Along one face of this type II toxin-antitoxin system RelE/ParE family toxin from Alphaproteobacteria, greasy side chains sit beside charged ones and the polar backbone of a strand. A nanobody binding here has to cover the hydrophobic surface while compensating the polar groups for any water it displaces.

The target sequence: MKRTVRLTQTARRDLLRLEDFLAEKSPEAANRAMNALSGALLSLGEHAERGRPAQEPGLRQINVPFGNSGYVIRYRIGPSAVVVTRVKHARER

The starting nanobody: AVQLQASGGGFVQPGGSLRLSCAASGFTSLIAQMGWFRQAPGKEREFVSAIIKVDGTTYYADSVKGRFTISRDNSKNTVYLQMNSLRAEDTATYYCAAIELQPSVEAEEYDYWGQGTQVTVSS

The predicted pose of the binder on its target:
Amino acid sequence: MKRTVRLTQTARRDLLRLEDFLAEKSPEAANRAMNALSGALLSLGEHAERGRPAQEPGLRQINVPFGNSGYVIRYRIGPSAVVVTRVKHARER
Amino acid sequence: AVQLQASGGGFVQPGGSLRLSCAASGFTSLIAQMGWFRQAPGKEREFVSAIIKVDGTTYYADSVKGRFTISRDNSKNTVYLQMNSLRAEDTATYYCAAIELQPSVEAEEYDYWGQGTQVTVSS
């Protein structure tokens, strides 16, 4: 089943913060990270059930490898949409 | 945030041409598609044209096919709408819009909207 993927304002701010952090060191790395995240986000439209349960009830998360670490995308599966609520670096709390 | 700045509207006689432009600024990394909608007074906003950022695929409403051409300049995060053979029915406020992640022709799916630019076709 295919669903639209939507971002909360918090998730958008998360993505901007993550891009800005990398771009200070390497604009090239920031571009590659955003491409990896965009691909993973879009994949949730068809494969959202692959994520593992998050701590909060009703939420799931997936890991996105990047470099020596990666990112975590947290989201909710709704009837017609997957709503992404957070995106964070894998070492963030 | 993404900001969209539309320009290029104006007054033109039937059969004339105008070229609209829309520049995107801010956090544009997730934009998948940019396009144009229009709204005449008393009518609902309607899809006009869109272009997919990644591969340049274009879409047109049937009412404008063959007369309007959408194009983009990714180096400037700008899309253009070349409007030829304009008719009175094309009179409307034209809105630039952008959608993140996946394409759509449905206005409700678009995440960002410009303020609009007026196109008036009259003799």

None of these nanobodies was made or tested, so every structure and binding outcome is a prediction. A script chose the mutations and applied them to the incumbent, the best design so far. Residues are numbered sequentially along each chain, without an antibody numbering scheme.

At the start, the binder's CDR1 loop set F27, S29 and L30 against the target's helices. Its CDR3 loop reached the target's strand through L101 and Q102, while binder E100 and Y112 met target R12.

## Candidate 1: E109D

E109D in CDR3 left computed binding about the same. The glutamate had only grazed target T4, and the shorter aspartate only grazed target R6. With the charge preserved and so little contact involved, there was probably little to lose. The starting design stayed the incumbent.

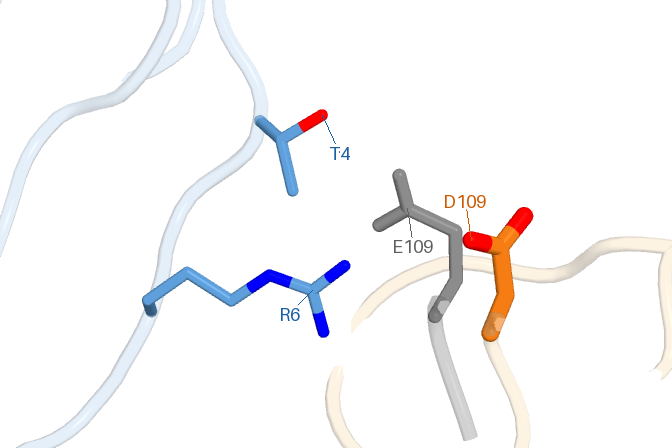
E109D near target T4 and R6, with the old side chain in gray, the new one in orange and target residues in blue. Each close-up shows one of several predicted models, with close polar atoms joined by dashes; only those that persist from model to model count as bonds in the text.

## Candidate 2: Q102Y

Q102Y was predicted to weaken binding and was dropped. The glutamine had rested against target T4 and hydrogen-bonded to the backbone of target V5. The variant could not be placed reliably, but a rigid aromatic ring may fit poorly so close to the strand.

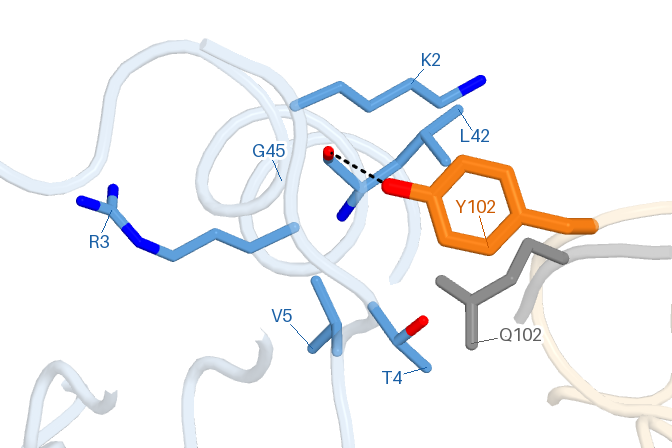
Q102Y with target K2, R3, T4, V5 and L42.

## Candidate 3: E100R and Y112I

With E100R and Y112I, computed binding went down sharply, and neither was kept. Target R12 had formed a salt bridge with the glutamate and a hydrogen bond with the tyrosine. No dependable pose emerged. Arginine would bring like charges together and isoleucine's side chain cannot hydrogen-bond, so either could have hurt.

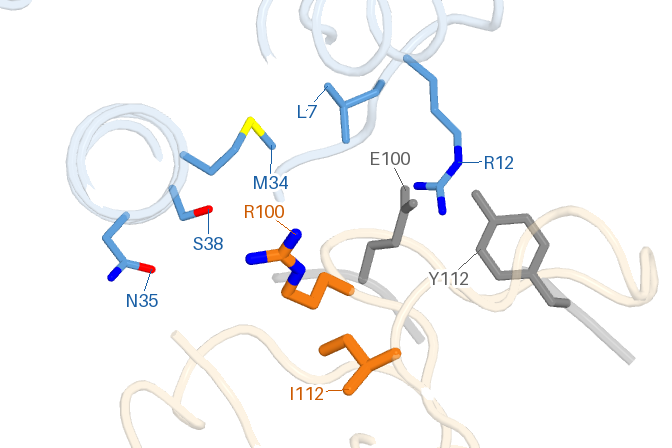
E100R and Y112I with target L7, R12, M34 and S38.

## Candidate 4: S29A and L101W

The variant carrying S29A and L101W was predicted to bind far more weakly and was discarded. The serine had hydrogen-bonded to target E19, and the leucine had nestled among target V5, L7 and L41. The new arrangement was uncertain, leaving both the missing hydroxyl and the bulky indole as suspects.

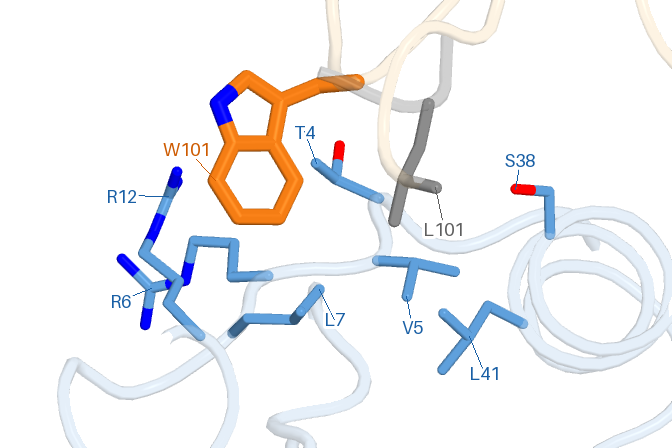
L101W among target V5, L7, S38 and L41.

## Candidate 5: L101T

L101T alone was predicted to weaken binding greatly, so leucine stayed. Although the model settled on no clear pose, a smaller, partly polar threonine would probably cover the hydrophobic patch of target V5, L7 and L41 poorly.

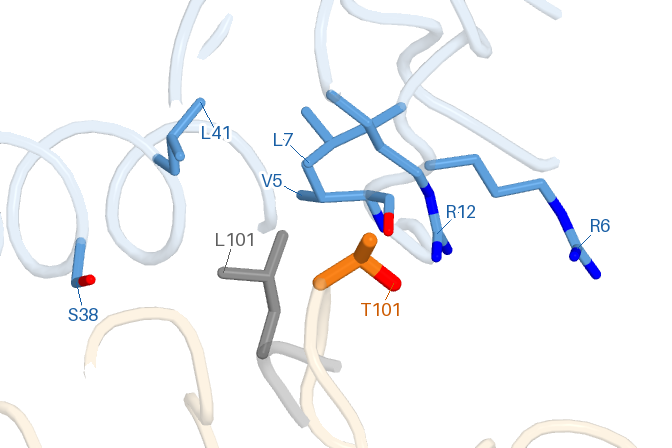
L101T beside target V5, L7 and L41.

## Candidate 6: F27K and L30Q

Computed binding fell steeply with F27K and L30Q, and the incumbent stood. The phenylalanine had lain across target L15, L16, E19 and M34, with binder L30 also touching target L15. The variant's placement was unresolved. Putting charged and polar groups on this largely greasy helical surface was the likely cost, though the two effects cannot be separated.

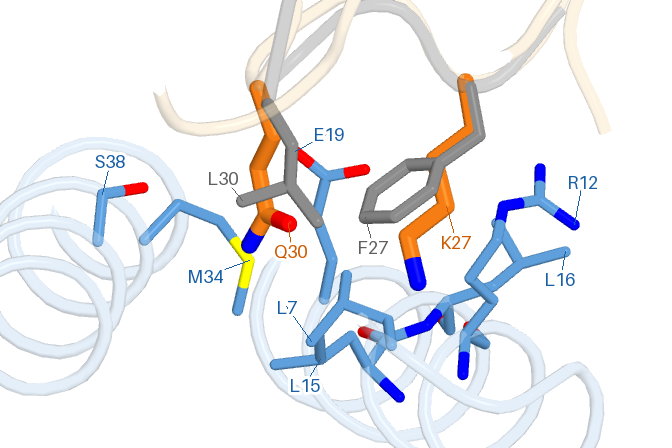
F27K and L30Q laid onto the earlier design's pose, near target L15, L16, E19 and M34.

## Candidate 7: E100D and E106R

E100D and E106R, both in CDR3, were predicted to strengthen binding, and this candidate became the incumbent. Aspartate kept the salt bridge to target R12, and binder D111 gained one to the same arginine. Perhaps the shorter acid made room for a second carboxylate. Binder position 106 had no lasting target contact before or after, but its charge reversal may also have contributed.

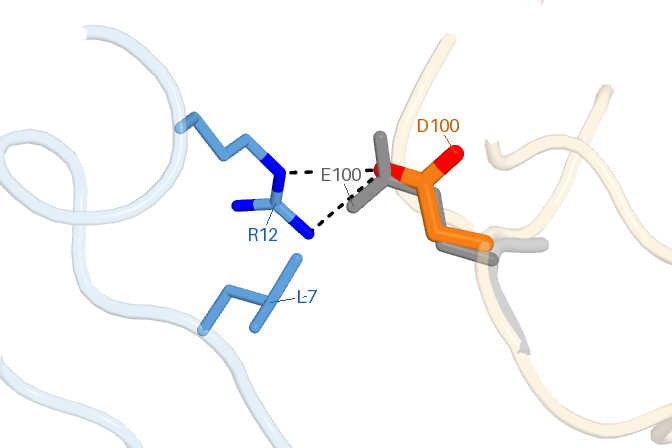
E100D with target L7 and R12.

## Candidate 8: L30M

With L30M in CDR1, computed binding went up, and the mutation was carried forward. Leucine had touched only target L15, whereas methionine also reached target M34 and S38. Its longer, flexible side chain seems to suit this helical surface. Binder D111 also settled against target R12.

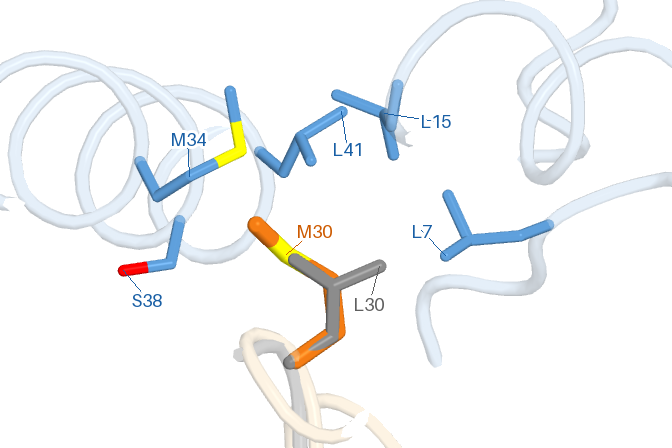
L30M among target L7, L15, M34, S38 and L41.

## Candidate 9: D100E and E109D

D100E and E109D made no real difference to predicted binding and were not adopted. Binder E100 kept the salt bridge to target R12 and leaned against it, though binder D111 lost its packing there. At binder position 109, a backbone hydrogen bond and packing with target R6 dwindled to a light touch. Either acid appeared workable at binder position 100, a caution against crediting the earlier gain to E100D alone.

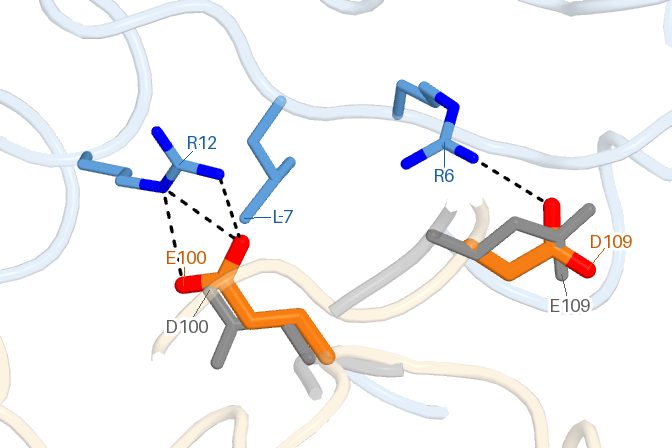
D100E and E109D with target R6, L7 and R12.

## Candidate 10: A32Y and E109D

Computed binding held level with A32Y and E109D, leaving the incumbent in place. Neither alanine nor tyrosine at CDR1 position 32 engaged the target steadily. Binder D109 lost its predecessor's packing against target R6 but kept the backbone hydrogen bond, so shortening this acid again seemed tolerable.

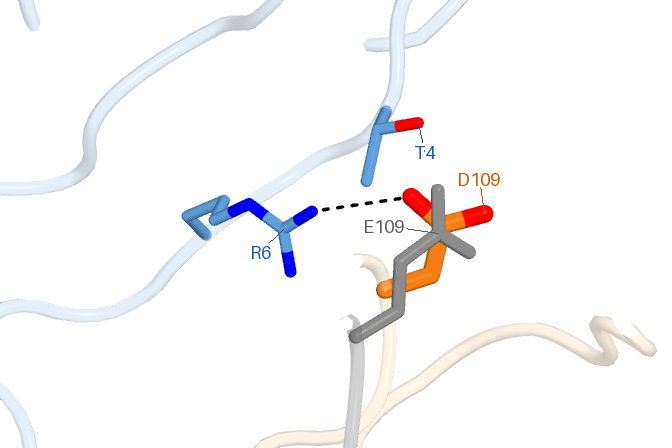
E109D beside target T4 and R6.

## Candidate 11: V54K and L101I

The nanobody with V54K and L101I was predicted to bind more tightly and took over as incumbent. Isoleucine retained the contacts with target V5, L7 and L41 and added target L42, while binder E109 gained a hydrogen bond to target T4. CDR2 position 54 had no persistent contact in either form. A better hydrophobic fit is the plausible explanation, although L101I was never tried alone.

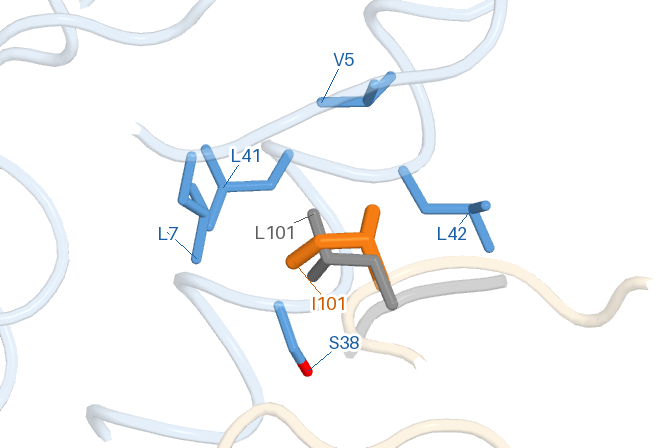
L101I among target V5, L7, L41 and L42.

## Candidate 12: D100Q and E109D

D100Q with E109D was predicted to weaken binding severely and was set aside. Binder D100 had touched target L7 and paired with target R12, while binder E109 had hydrogen-bonded to target T4 and R6. The new contacts could not be trusted. Since E109D had been tolerated before, suspicion falls mainly on the charge removed by D100Q.

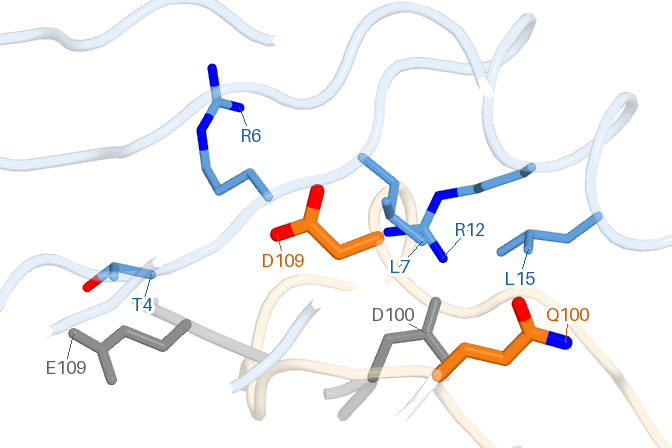
D100Q and E109D with target T4, R6, L7 and R12.

## Candidate 13: Q102S and Y112W

Computed binding went down with Q102S and Y112W, so neither was retained. Serine still touched target T4 and hydrogen-bonded to the backbone of target V5, but lost glutamine's packing against that valine. Tryptophan lay against target R12 without tyrosine's hydrogen bond. Either loss could matter, as could the accompanying retreat of binder F27 from target M34 and binder D100 from target L7.

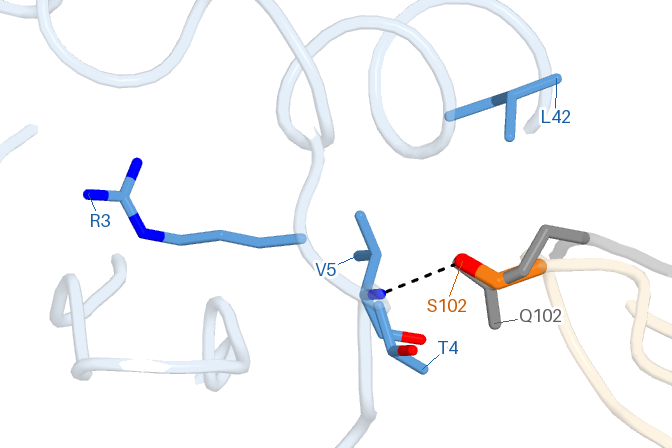
Q102S with target R3, T4, V5 and L42.

## Candidate 14: D100W

The D100W variant was predicted to bind much more weakly and went no further. Its pose was unclear, but tryptophan cannot replace the salt bridge to target R12 and may crowd the space beside target L7. This single mutation supported the case for an acid here.

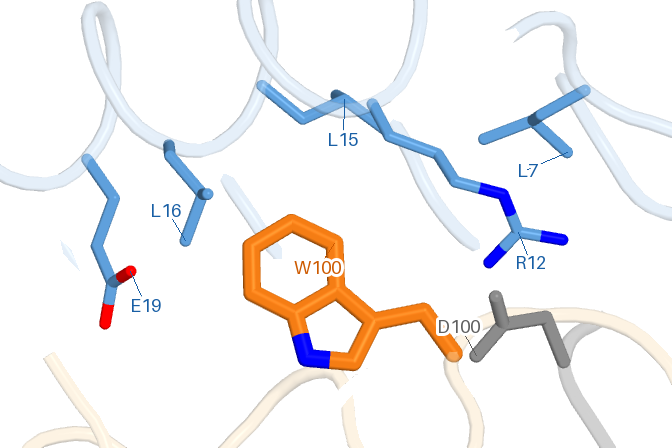
D100W near target L7, R12 and L15.

## Candidate 15: M30N and I101A

Together, M30N and I101A sent computed binding far down, and both were dropped. Methionine had covered target L7, L15, M34 and S38, and isoleucine had covered target V5, L7, L41 and L42. No reliable structure resulted, but a polar amide and a lone methyl group would presumably leave much of that surface poorly packed.

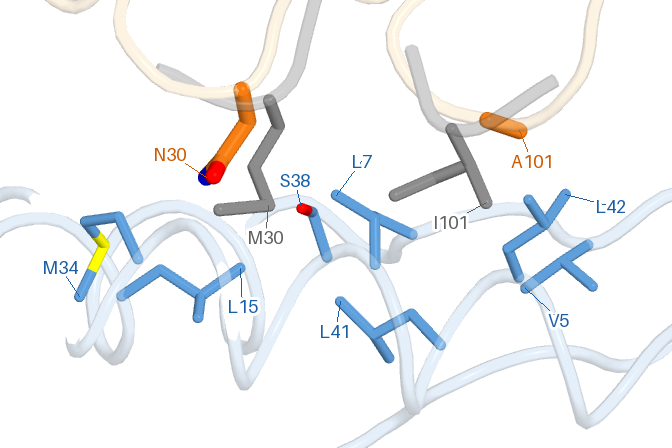
M30N and I101A laid onto the earlier design's pose, with target V5, L7, L15, M34, L41 and L42.

## Candidate 16: S29F

S29F in CDR1 was predicted to weaken binding greatly, so serine stayed. Phenylalanine kept contact with target M34 and reached target N31 and N35, but gave up the hydrogen bond to target E19. Binder D100 also lost touch with target L7. The added surface apparently could not make up for a small, well-placed hydroxyl.

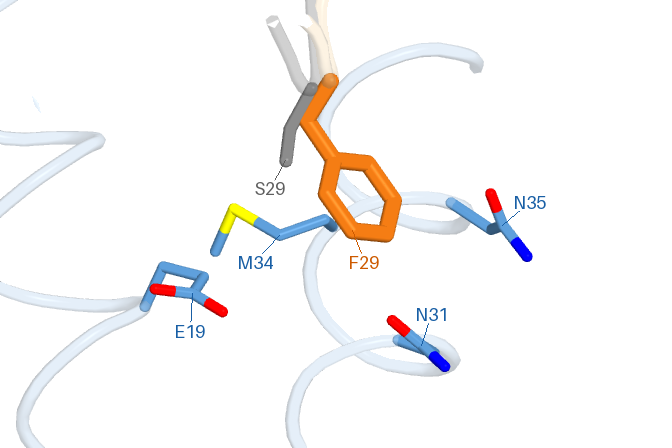
S29F with target E19, N31, M34 and N35.

## Candidate 17: F27L and I101T

F27L and I101T brought a large drop in computed binding and were rejected. The ring had spanned target L15, L16, E19 and M34, and the isoleucine had bridged strand and helix. The variant's geometry was uncertain. Threonine had already fared badly at binder position 101, so this says little about F27L by itself.

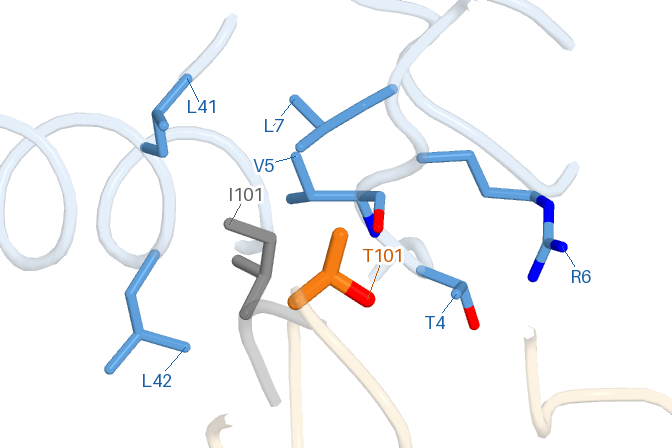
I101T laid onto the earlier design's pose, near target V5, L7, L41 and L42.

## Candidate 18: E109I

With E109I, the nanobody was predicted to bind far more weakly, and glutamate remained. The backbone hydrogen bond to target R6 survived, but the hydrogen bond to target T4 disappeared. Binder Q102 also lost its packing against target T4 and V5, as did binder F27 against target M34. Because aspartate had been tolerated without bonding to target T4, the trouble may have been a branched, nonpolar residue unsettling the loop.

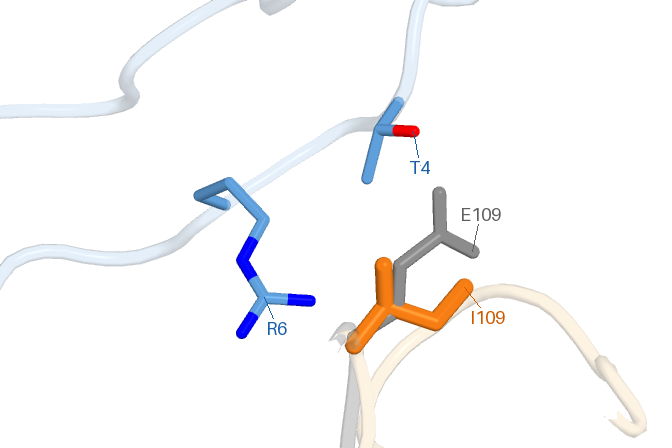
E109I beside target T4 and R6.

## What the predictions favor

The best design was candidate 11, carrying L30M, V54K, E100D, L101I and E106R. It was predicted to bind far more tightly than the start, with a confidently modelled interface.

Its sequence: AVQLQASGGGFVQPGGSLRLSCAASGFTSMIAQMGWFRQAPGKEREFVSAIIKKDGTTYYADSVKGRFTISRDNSKNTVYLQMNSLRAEDTATYYCAAIDIQPSVRAEEYDYWGQGTQVTVSS

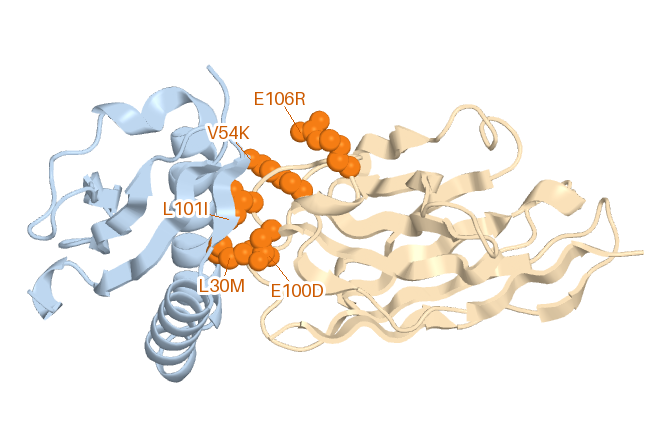
The final complex, with the target in pale blue, the binder in pale orange and side chains that differ from the start as orange spheres.

The predictions favor a hydrophobic core of binder F27 and M30 on the target's helices and binder I101 between strand and helix. Beside it, they favor an acid at binder position 100, joined by binder D111 and the hydrogen-bonding Y112 around target R12. At the edges, they favor a small hydrogen-bond donor at binder position 29 for target E19, with glutamine at binder position 102 and an acid at 109 along the strand.

On the binder, they argue against making the core smaller or more polar, removing the negative charge at position 100, placing a greasy residue at 109, and putting aromatic bulk at 29 or 102.